The surface this binder covers is a set of strands bearing both hydrophobic and polar side chains, bordered by loops rich in histidine, lysine and arginine. It belongs to a bacterial toxin 24 domain-containing protein from Lactobacillaceae.

Target sequence: MKNKDYNYLHNLPKSTDKNHLFCAPFGKQTSFKGTGTLDPNENFRVVQNRKGHRRNNNLTYILFYKQNNIMIRIDINGQRHEGIETPHVHIFDETHNNGLEAIPLSKLPNYDTTDDVVQSLCEFLKYNNFNTKGLMISPSTA

Starting sequence of the 87-residue minibinder: QEMTRRERLRRLQRLLRQYEAALERGDDEEARAIIEEMIREFADDEDFDDDLDFYINRMRDSLEDGDIDLVRAFLKQALRRVRSALQ

Predicted structure:
């Protein structure tokens, strides 16, 4: 999408449609619907994927605008170690060649690169300007 | 004997378009058959394309979940990636 459209949508105040989100079970994916706080016609979907595409566990976040307009994909690839790996971000604006380029997640200012399933979902929502006040996020087994 | 990368991309593009048509018809059996073919031929090849591997797997898992809107979203991304790789 054009840089102007990405910046508008990225910074648009959003709310999740539900106040209690359950993370995907291990090896699964789930999604959460969102809406512009001041514009109910602006619809979003957040995907949390915990299924690796080969044999590795993965933690991936995707934001869609409306049905199929991808905005951003964050791949977090933590493997047993606490330390933050250098995960990748695909930003689907013109500056990043509509998501064909990946950049290190460390390039996103103030982004907490935790691989905790609950905390990483909260961070992804905050980065994309979702209101998280009063939001409950639970692991799938809670 | 072996297909070139460009020939493989054009075959995948044809399969993705056939998959799109099967979804439009609501032909779930054909859609499942096509996506399993794409997985077998493309998704586990480390030297082919990591993004296409990711999107095709997201399509299969979303289809298994019955989330057709996500299937279409990832299909769109797979088609965009193939088109870009063919440029």
């Amino acid at each position: 999408m054009k840089n102007k459209d990405y910046n508008y949508l990225h910074n648009l105040p959003k709310s999740t449609d539900k106040n209690h989100l359950f993370c995907a079970p291990f090896g699964k994916q789930t999604s959460f619907k969102g809406t512009g706080t001041l514009d109910p016609n602006e619809n979003f979907r957040v995907v949390q994927n915990r299924k690796g595409h080969r044999r590795n566990n993965n933690l991936t976040y995707i934001l869609f605008y409306k049905q199929n307009n991808i905005m951003i994909r964050i791949d977090i690839n933590g493997q047993r170690h606490e330390g933050i790996e250098t995960p990748h971000v695909h930003i689907f604006d013109e500056t990043h060649n509509n998501g064909l380029e990946a950049i290190p997640l460390s390039k996103l200012p103030n982004y907490d690169t935790t691989d905790d399933v609950v905390q990483s979902l909260c961070e992804f929502l905050k980065y994309n300007n979702f209101n998280t006040k009063g939001l409950m996020i639970s692991p799938s087994t809670a | 004997q072996e297909m070139t990368r460009r020939e493989r991309l054009r075959r995948l593009q044809r399969l993705l378009r056939q998959y799109e048509a099967a979804l439009e018809r609501g032909d779930d059996e054909e859609a499942r058959a096509i996506i399993e073919e794409m997985i077998r031929e493309f998704a586990d090849d480390e030297d082919f394309d990591d993004d296409l591997d990711f999107y095709i797997n997201r399509m299969r898992d979303s289809l298994e979940d019955g989330d057709i809107d996500l299937v279409r979203a990832f299909l769109k991304q797979a088609l965009r990636r193939v088109r870009s790789a063919l440029q």

Every structure and binding effect here is computed, not measured. Each round mutates the parent, the best design so far, and its mutations carry forward only if it improves on that parent. Mutated residues are always the binder's, and the partners they touch are the target's.

Q: Loop residue Glu46 grazes target Arg54, while Arg58 in helix 3 hydrogen-bonds to Gln29 and Asn49. What does Glu46→Gln + Arg58→Tyr do?

A: It gives a predicted loss. Gln46 rests on Arg54, and Tyr58 lies against Asn49, Thr60 and Ile62, hydrogen-bonding to Thr60. The added packing may not repay the hydrogen bonds that arginine made.

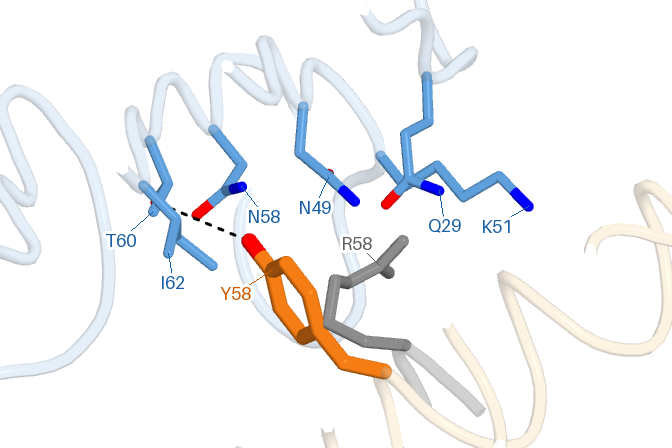
Arg58→Tyr near target Gln29, Asn49, Thr60 and Ile62, with the old side chain gray, the new one orange and target residues blue. These views use one predicted model apiece and draw its polar contacts as dashes; the text goes by what most predictions agree on, which may be fewer bonds.

Q: Ala73 in helix 4 sits against target Phe64 and Asn68. How does Arg58→His + Ala73→Ile fare?

A: The predicted loss is large. His58 keeps Asn49 but releases Gln29. Ile73 reaches Ile70, yet the binder's Lys76 loses Asn68, suggesting that the branched side chain crowds this corner.

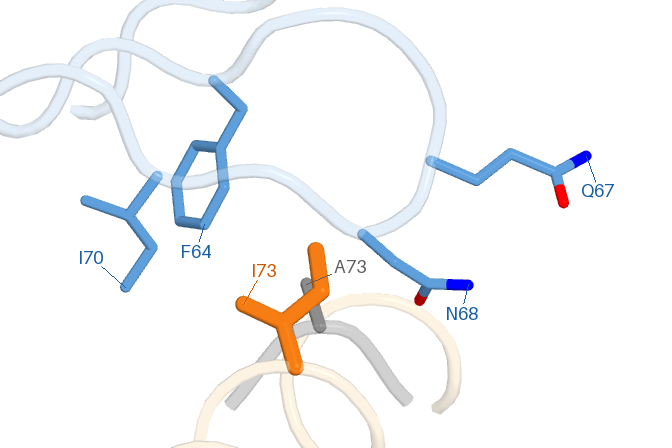
Ala73→Ile beside target Phe64, Asn68 and Ile70.

Q: Like Arg58, Ser62 in helix 3 hydrogen-bonds to target Gln29, while Gln77 in helix 4 touches Ile70. What follows from Arg58→Gln + Ser62→Asn + Gln77→Tyr?

A: A predicted gain, and this design becomes the parent. Gln58 bonds to Asn49 and Asn62 to Gln29. Tyr77 spreads over Asn69, Ile70 and Phe92 and hydrogen-bonds to the Ile70 backbone. A ring that combines packing with a polar anchor plausibly helps, though no mutation is tested alone.

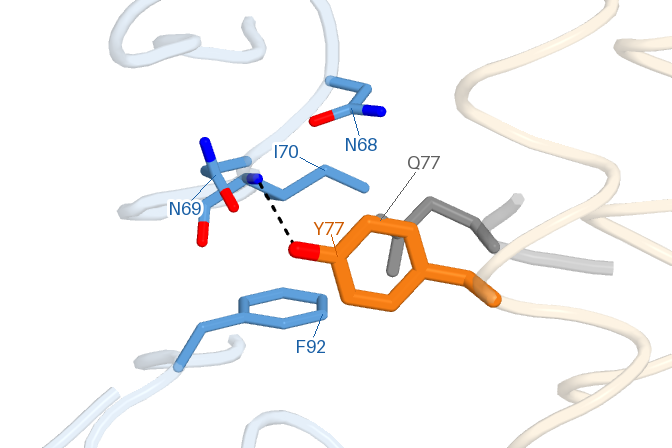
Gln77→Tyr with target Asn69, Ile70 and Phe92.

Q: In helix 3, Asp50 meets target His81 and the Glu82 backbone, and Phe54 covers Thr60, Ile62 and Arg73. With Tyr77 lying over Ile70 and Phe92, what about Asp50→Lys + Phe54→Tyr + Tyr77→Gln?

A: The design is predicted to bind much more weakly. Lys50 only skims Gln79 and Arg80, Tyr54 trades Thr60 and Ile62 for Gln79, and Gln77 lacks the backbone bond. Even an added hydroxyl may displace the ring at 54, but all three changes could contribute.

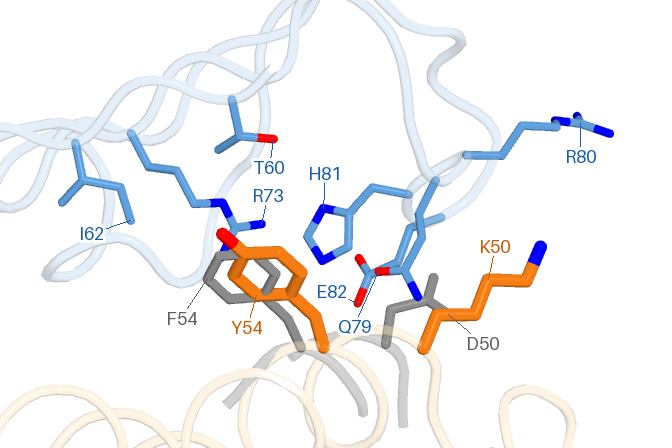
Phe54→Tyr and Asp50→Lys near target Thr60, Ile62, Arg73 and His81.

Q: Asp53 in helix 3 hardly reaches target Gln79, and its neighbor Phe54 lies on Thr60, Ile62 and Arg73. What happens with Asp53→Phe + Phe54→Gln?

A: A large predicted loss results. Phe53 leans on His53 and Arg54, while Gln54 hydrogen-bonds to Arg73 and Asp75 but leaves Thr60 and Ile62. Polar bonds seem a poor substitute for covering that nonpolar spot.

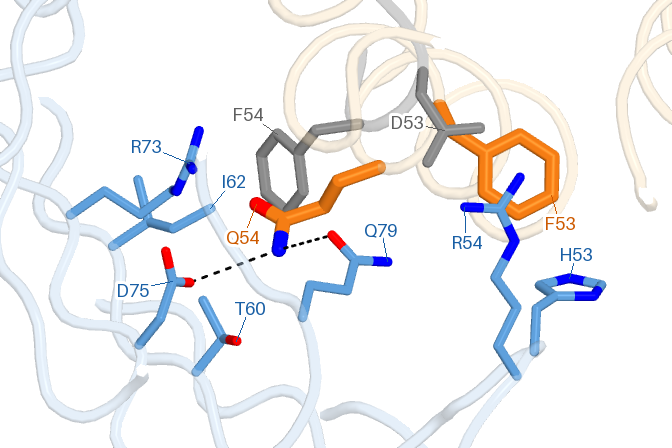
Phe54→Gln and Asp53→Phe among target His53, Arg54, Ile62, Arg73 and Asp75.

Q: Take the same stretch, with Asp50 at target His81 and Glu82, Asp53 near Gln79 and Phe54 over Ile62. How does Asp50→Tyr + Asp53→Asn + Phe54→Glu compare?

A: It is predicted to bind far more weakly. Tyr50 keeps His81 without the Glu82 backbone bond, Asn53 brushes Arg54, and Glu54 scarcely meets Asn49. Losing the ring's packing is again a likely cause.

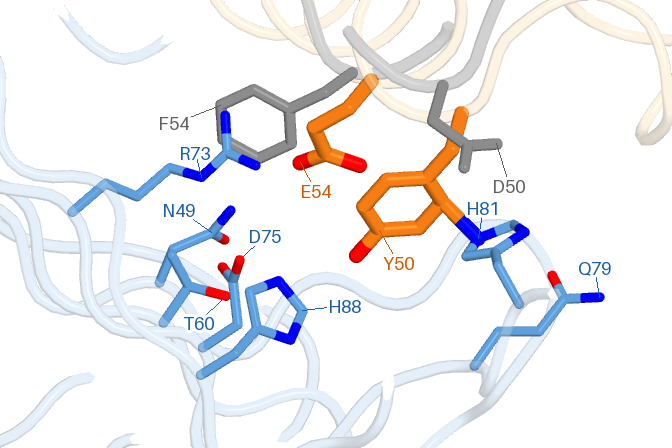
Asp50→Tyr and Phe54→Glu near target Asn49, Thr60, Arg73 and His81.

Q: Lys76 in helix 4 hydrogen-bonds to target Asn68 and Asn69, Ala73 touches Phe64 and Asn68, and Phe54 covers Ile62. What comes of Phe54→Lys + Ala73→Ile + Lys76→Ile?

A: The predicted loss is large, and the binder cannot be placed reliably enough to read its contacts. Lysine at 54 could repel Arg73, and isoleucine cannot make Lys76's side-chain hydrogen bonds, but these explanations are conjecture.

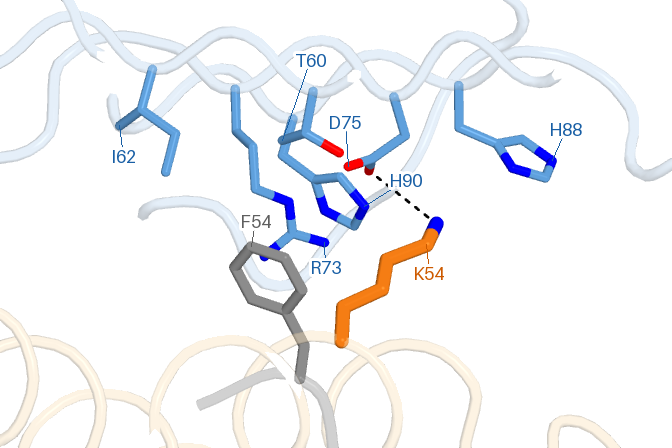
Phe54→Lys with target Thr60, Ile62 and Arg73.

Q: Asp61 in helix 3 holds target Lys51. In helix 4, Ala73 meets Phe64 and Asn68, and Phe74 contacts Ile62, Phe64 and Ile70. What does Asp61→Ala + Ala73→Ser + Phe74→Leu bring?

A: Much weaker predicted binding, with the binder shifting position. Ala61 only grazes Gln29 and Lys51, Ser73 bonds to the Asn68 backbone, and Leu74 finds no lasting partner. Leucine may be too small to span the hydrophobic patch.

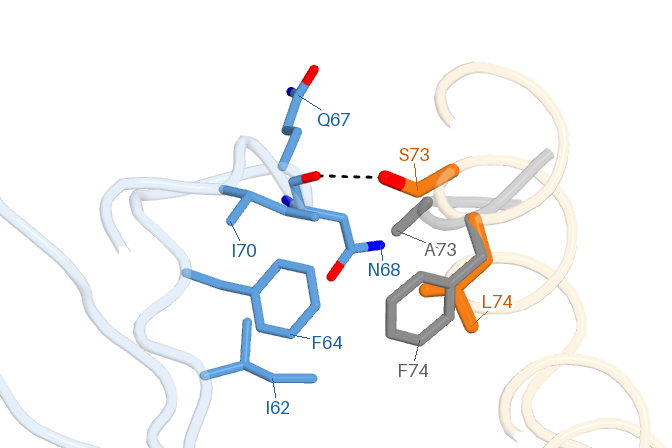
Ala73→Ser and Phe74→Leu facing target Ile62, Phe64, Asn68 and Ile70.

Q: Asn57 in helix 3 touches target His53, and Leu70 in helix 4 nestles against Arg45, Val47 and Phe64. What is the effect of Asn57→Phe + Leu70→Ile?

A: The pair is predicted to bind more weakly. Phe57 stays on His53, but the new isoleucine keeps only Arg45. Branching nearer the backbone probably leaves it short of Val47 and Phe64.

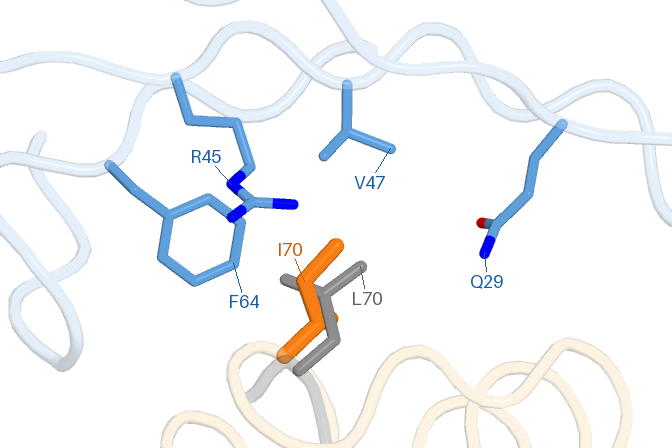
Leu70→Ile near target Arg45, Val47 and Phe64.

Q: Glu46 now forms a salt bridge with target Arg54, Asp69 in helix 4 skims Arg45 and Gln67, and Ala73 abuts Phe64 and Asn68. Where does Glu46→Gln + Asp69→Glu + Ala73→Glu lead?

A: To a large predicted loss. Glu69 gains a hydrogen bond to Gln67, but Gln46 gives up the salt bridge and Glu73 puts a charge against Phe64. Either of the latter changes could be costly.

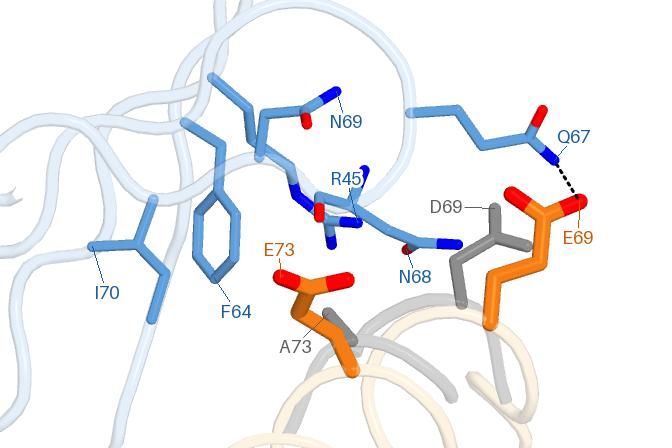
Ala73→Glu and Asp69→Glu beside target Phe64, Gln67 and Asn68.

Q: Asp44 in helix 2 pairs with target Arg54, Leu70 lies against Arg45, Val47 and Phe64, and Tyr77 bonds to the Ile70 backbone. How about Asp44→Met + Leu70→Lys + Tyr77→His?

A: This combination is predicted to bind far more weakly. Met44 has no stable partner, Lys70 brings positive charge next to Arg45, and His77 keeps Ile70 and Phe92 without the backbone bond. Lost bonds and charge repulsion probably add up.

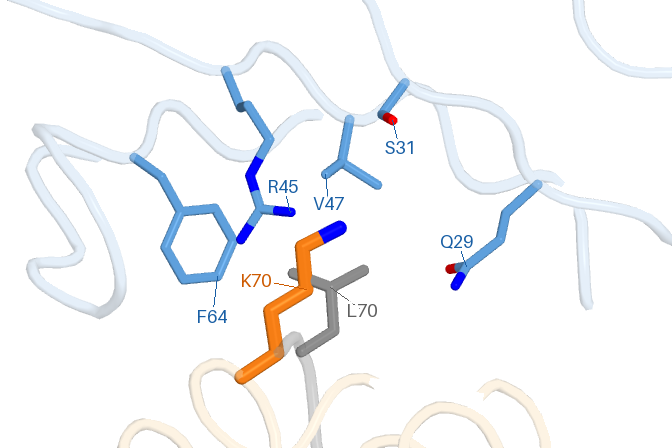
Leu70→Lys with target Arg45, Val47 and Phe64.

Q: Asn57 touches target His53, Asp65 in helix 3 pairs with Lys51, and Arg81 in helix 4 leans on Leu100. What does Asn57→Tyr + Asp65→Glu + Arg81→Gln do?

A: Predicted binding is about the same, so the parent stays. Tyr57 rests on His53, Glu65 loses the salt bridge, and Gln81 hardly reaches Leu100. The effects may each be small, or they may cancel.

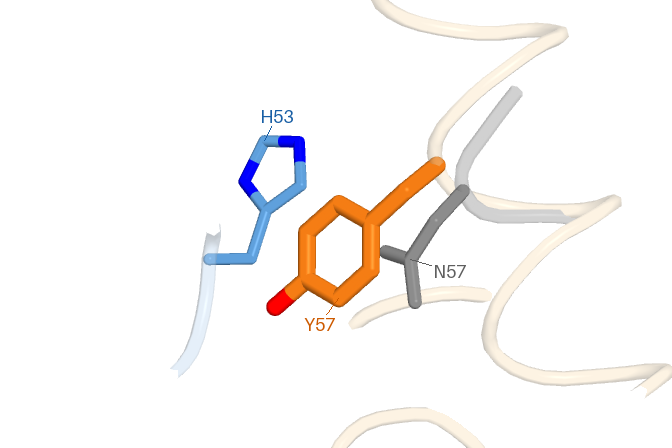
Asn57→Tyr beside target His53.

Q: Asp51 in helix 3 hydrogen-bonds to target His81 and touches Leu100, close to the like-charged Glu82. Glu46 pairs with Arg54, and Tyr77 bonds to Ile70. What follows from Glu46→Phe + Asp51→Val + Tyr77→Phe?

A: A large predicted loss, with no trustworthy placement of the binder. Each mutation removes a polar group, including the tyrosine hydroxyl, which may matter, but there are no dependable contacts to confirm it.

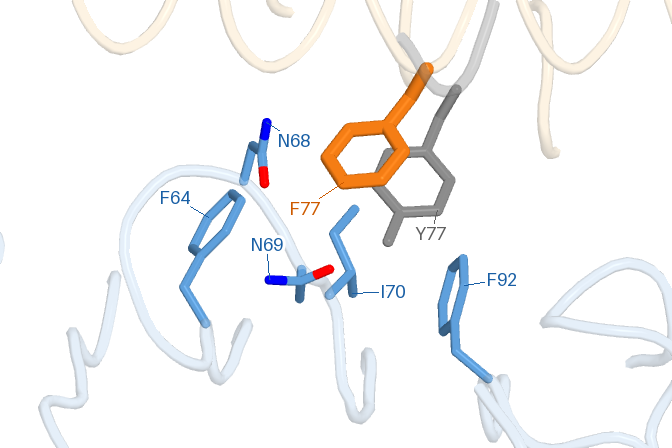
Tyr77→Phe near target Asn69, Ile70 and Phe92.

Q: Leu70 contacts target Arg45, Val47 and Phe64, and Arg81 contacts Leu100. How does Leu70→Tyr + Arg81→His fare?

A: It is predicted to bind much more weakly. His81 keeps Leu100, while Tyr70 hydrogen-bonds to Arg45 and touches Phe64 but misses Val47. Together with the isoleucine and lysine variants, this suggests that leucine's shape suits the site.

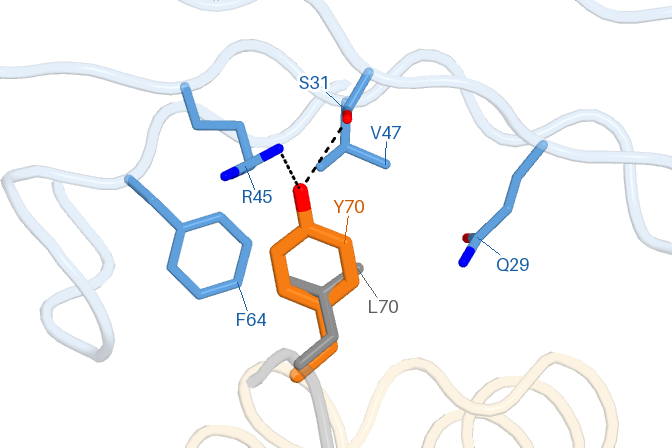
Leu70→Tyr among target Arg45, Val47 and Phe64.

Q: Asn57 lies against target His53, and Asp61 against Lys51. What happens with Asn57→Gly + Asp61→Arg?

A: The result is a predicted loss. Gly57 all but leaves His53, Arg61 bonds to the Lys51 backbone, and the binder's Asp65 loses its salt bridge to that lysine. Glycine may loosen the helix, and added positive charge may suit this basic loop poorly.

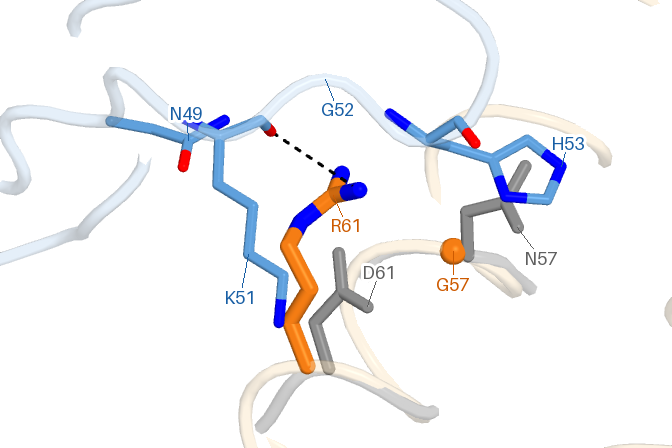
Asp61→Arg and Asn57→Gly near target Lys51 and His53.

Q: Asp53 only brushes target Gln79, and Asn57 touches His53. What does Asp53→Glu + Asn57→Tyr give?

A: This design is predicted to bind more tightly and becomes the parent. Tyr57 lies on His53, and Glu53 forms a salt bridge with Arg54 as the binder's Asp44 loses its own. Glutamate's longer reach is a plausible reason, since Tyr57 earlier came with no net change, but neither mutation is isolated.

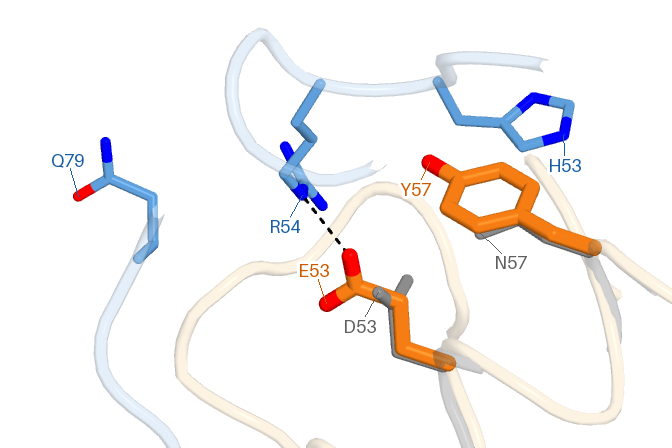
Asp53→Glu and Asn57→Tyr with target His53, Arg54 and Gln79.

Q: Arg60 in helix 3 hydrogen-bonds to target His53, and Ser84 in helix 4 grazes Leu100. What comes of Arg60→Trp + Ser84→Tyr?

A: A predicted loss. Trp60 swaps the hydrogen bond for packing against His53. Tyr84 bonds to Asn97 and covers Leu100, which the binder's Asp51 no longer touches. The contacts alone do not clearly explain the decline.

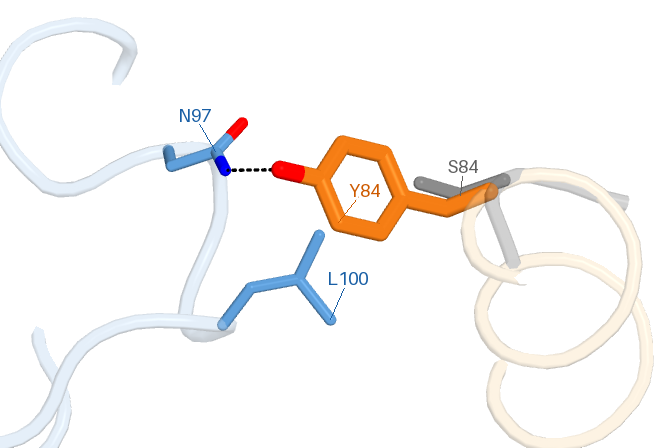
Ser84→Tyr beside target Asn97 and Leu100.

The best design therefore carries Asp53→Glu + Asn57→Tyr + Arg58→Gln + Ser62→Asn + Gln77→Tyr. It is predicted to bind far more tightly than the start, with a confidently modelled interface.

Final sequence: QEMTRRERLRRLQRLLRQYEAALERGDDEEARAIIEEMIREFADDEDFDDDLEFYIYQMRDNLEDGDIDLVRAFLKYALRRVRSALQ

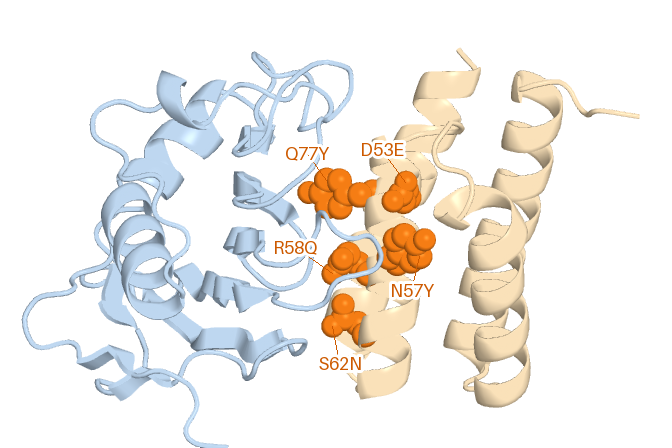
The whole final complex, with the target pale blue, the binder pale orange and side chains that differ from the start as orange spheres.

What does this target want from a binder? Although the mutations always come in groups, the predictions favor a closely fitted hydrophobic center on helices 3 and 4. Phe54 covers target Thr60 and Ile62, Phe74 spans Ile62, Phe64 and Ile70, Leu70 meets Arg45 and Phe64, and small Ala73 fits beside Phe64 and Asn68. Tyr77 adds a ring over target Ile70 and Phe92, together with a backbone hydrogen bond.

Around that center, they favor acids facing the basic residues: binder Glu46 and Glu53 for target Arg54, Asp61 and Asp65 for Lys51, and Asp67 for Arg45. Binder Asp50 and Asp51 meet target His81, Tyr57 and Arg60 meet His53, the amides Gln58 and Asn62 bond to Asn49 and Gln29, and Lys76 holds Asn68 and Asn69.

The predictions argue against polar or charged replacements for the binder's Phe54, a smaller residue at 74, a larger one at 73, reshaping Leu70, removing the hydroxyl at 77, and placing positive charge beside target Arg45 or Lys51.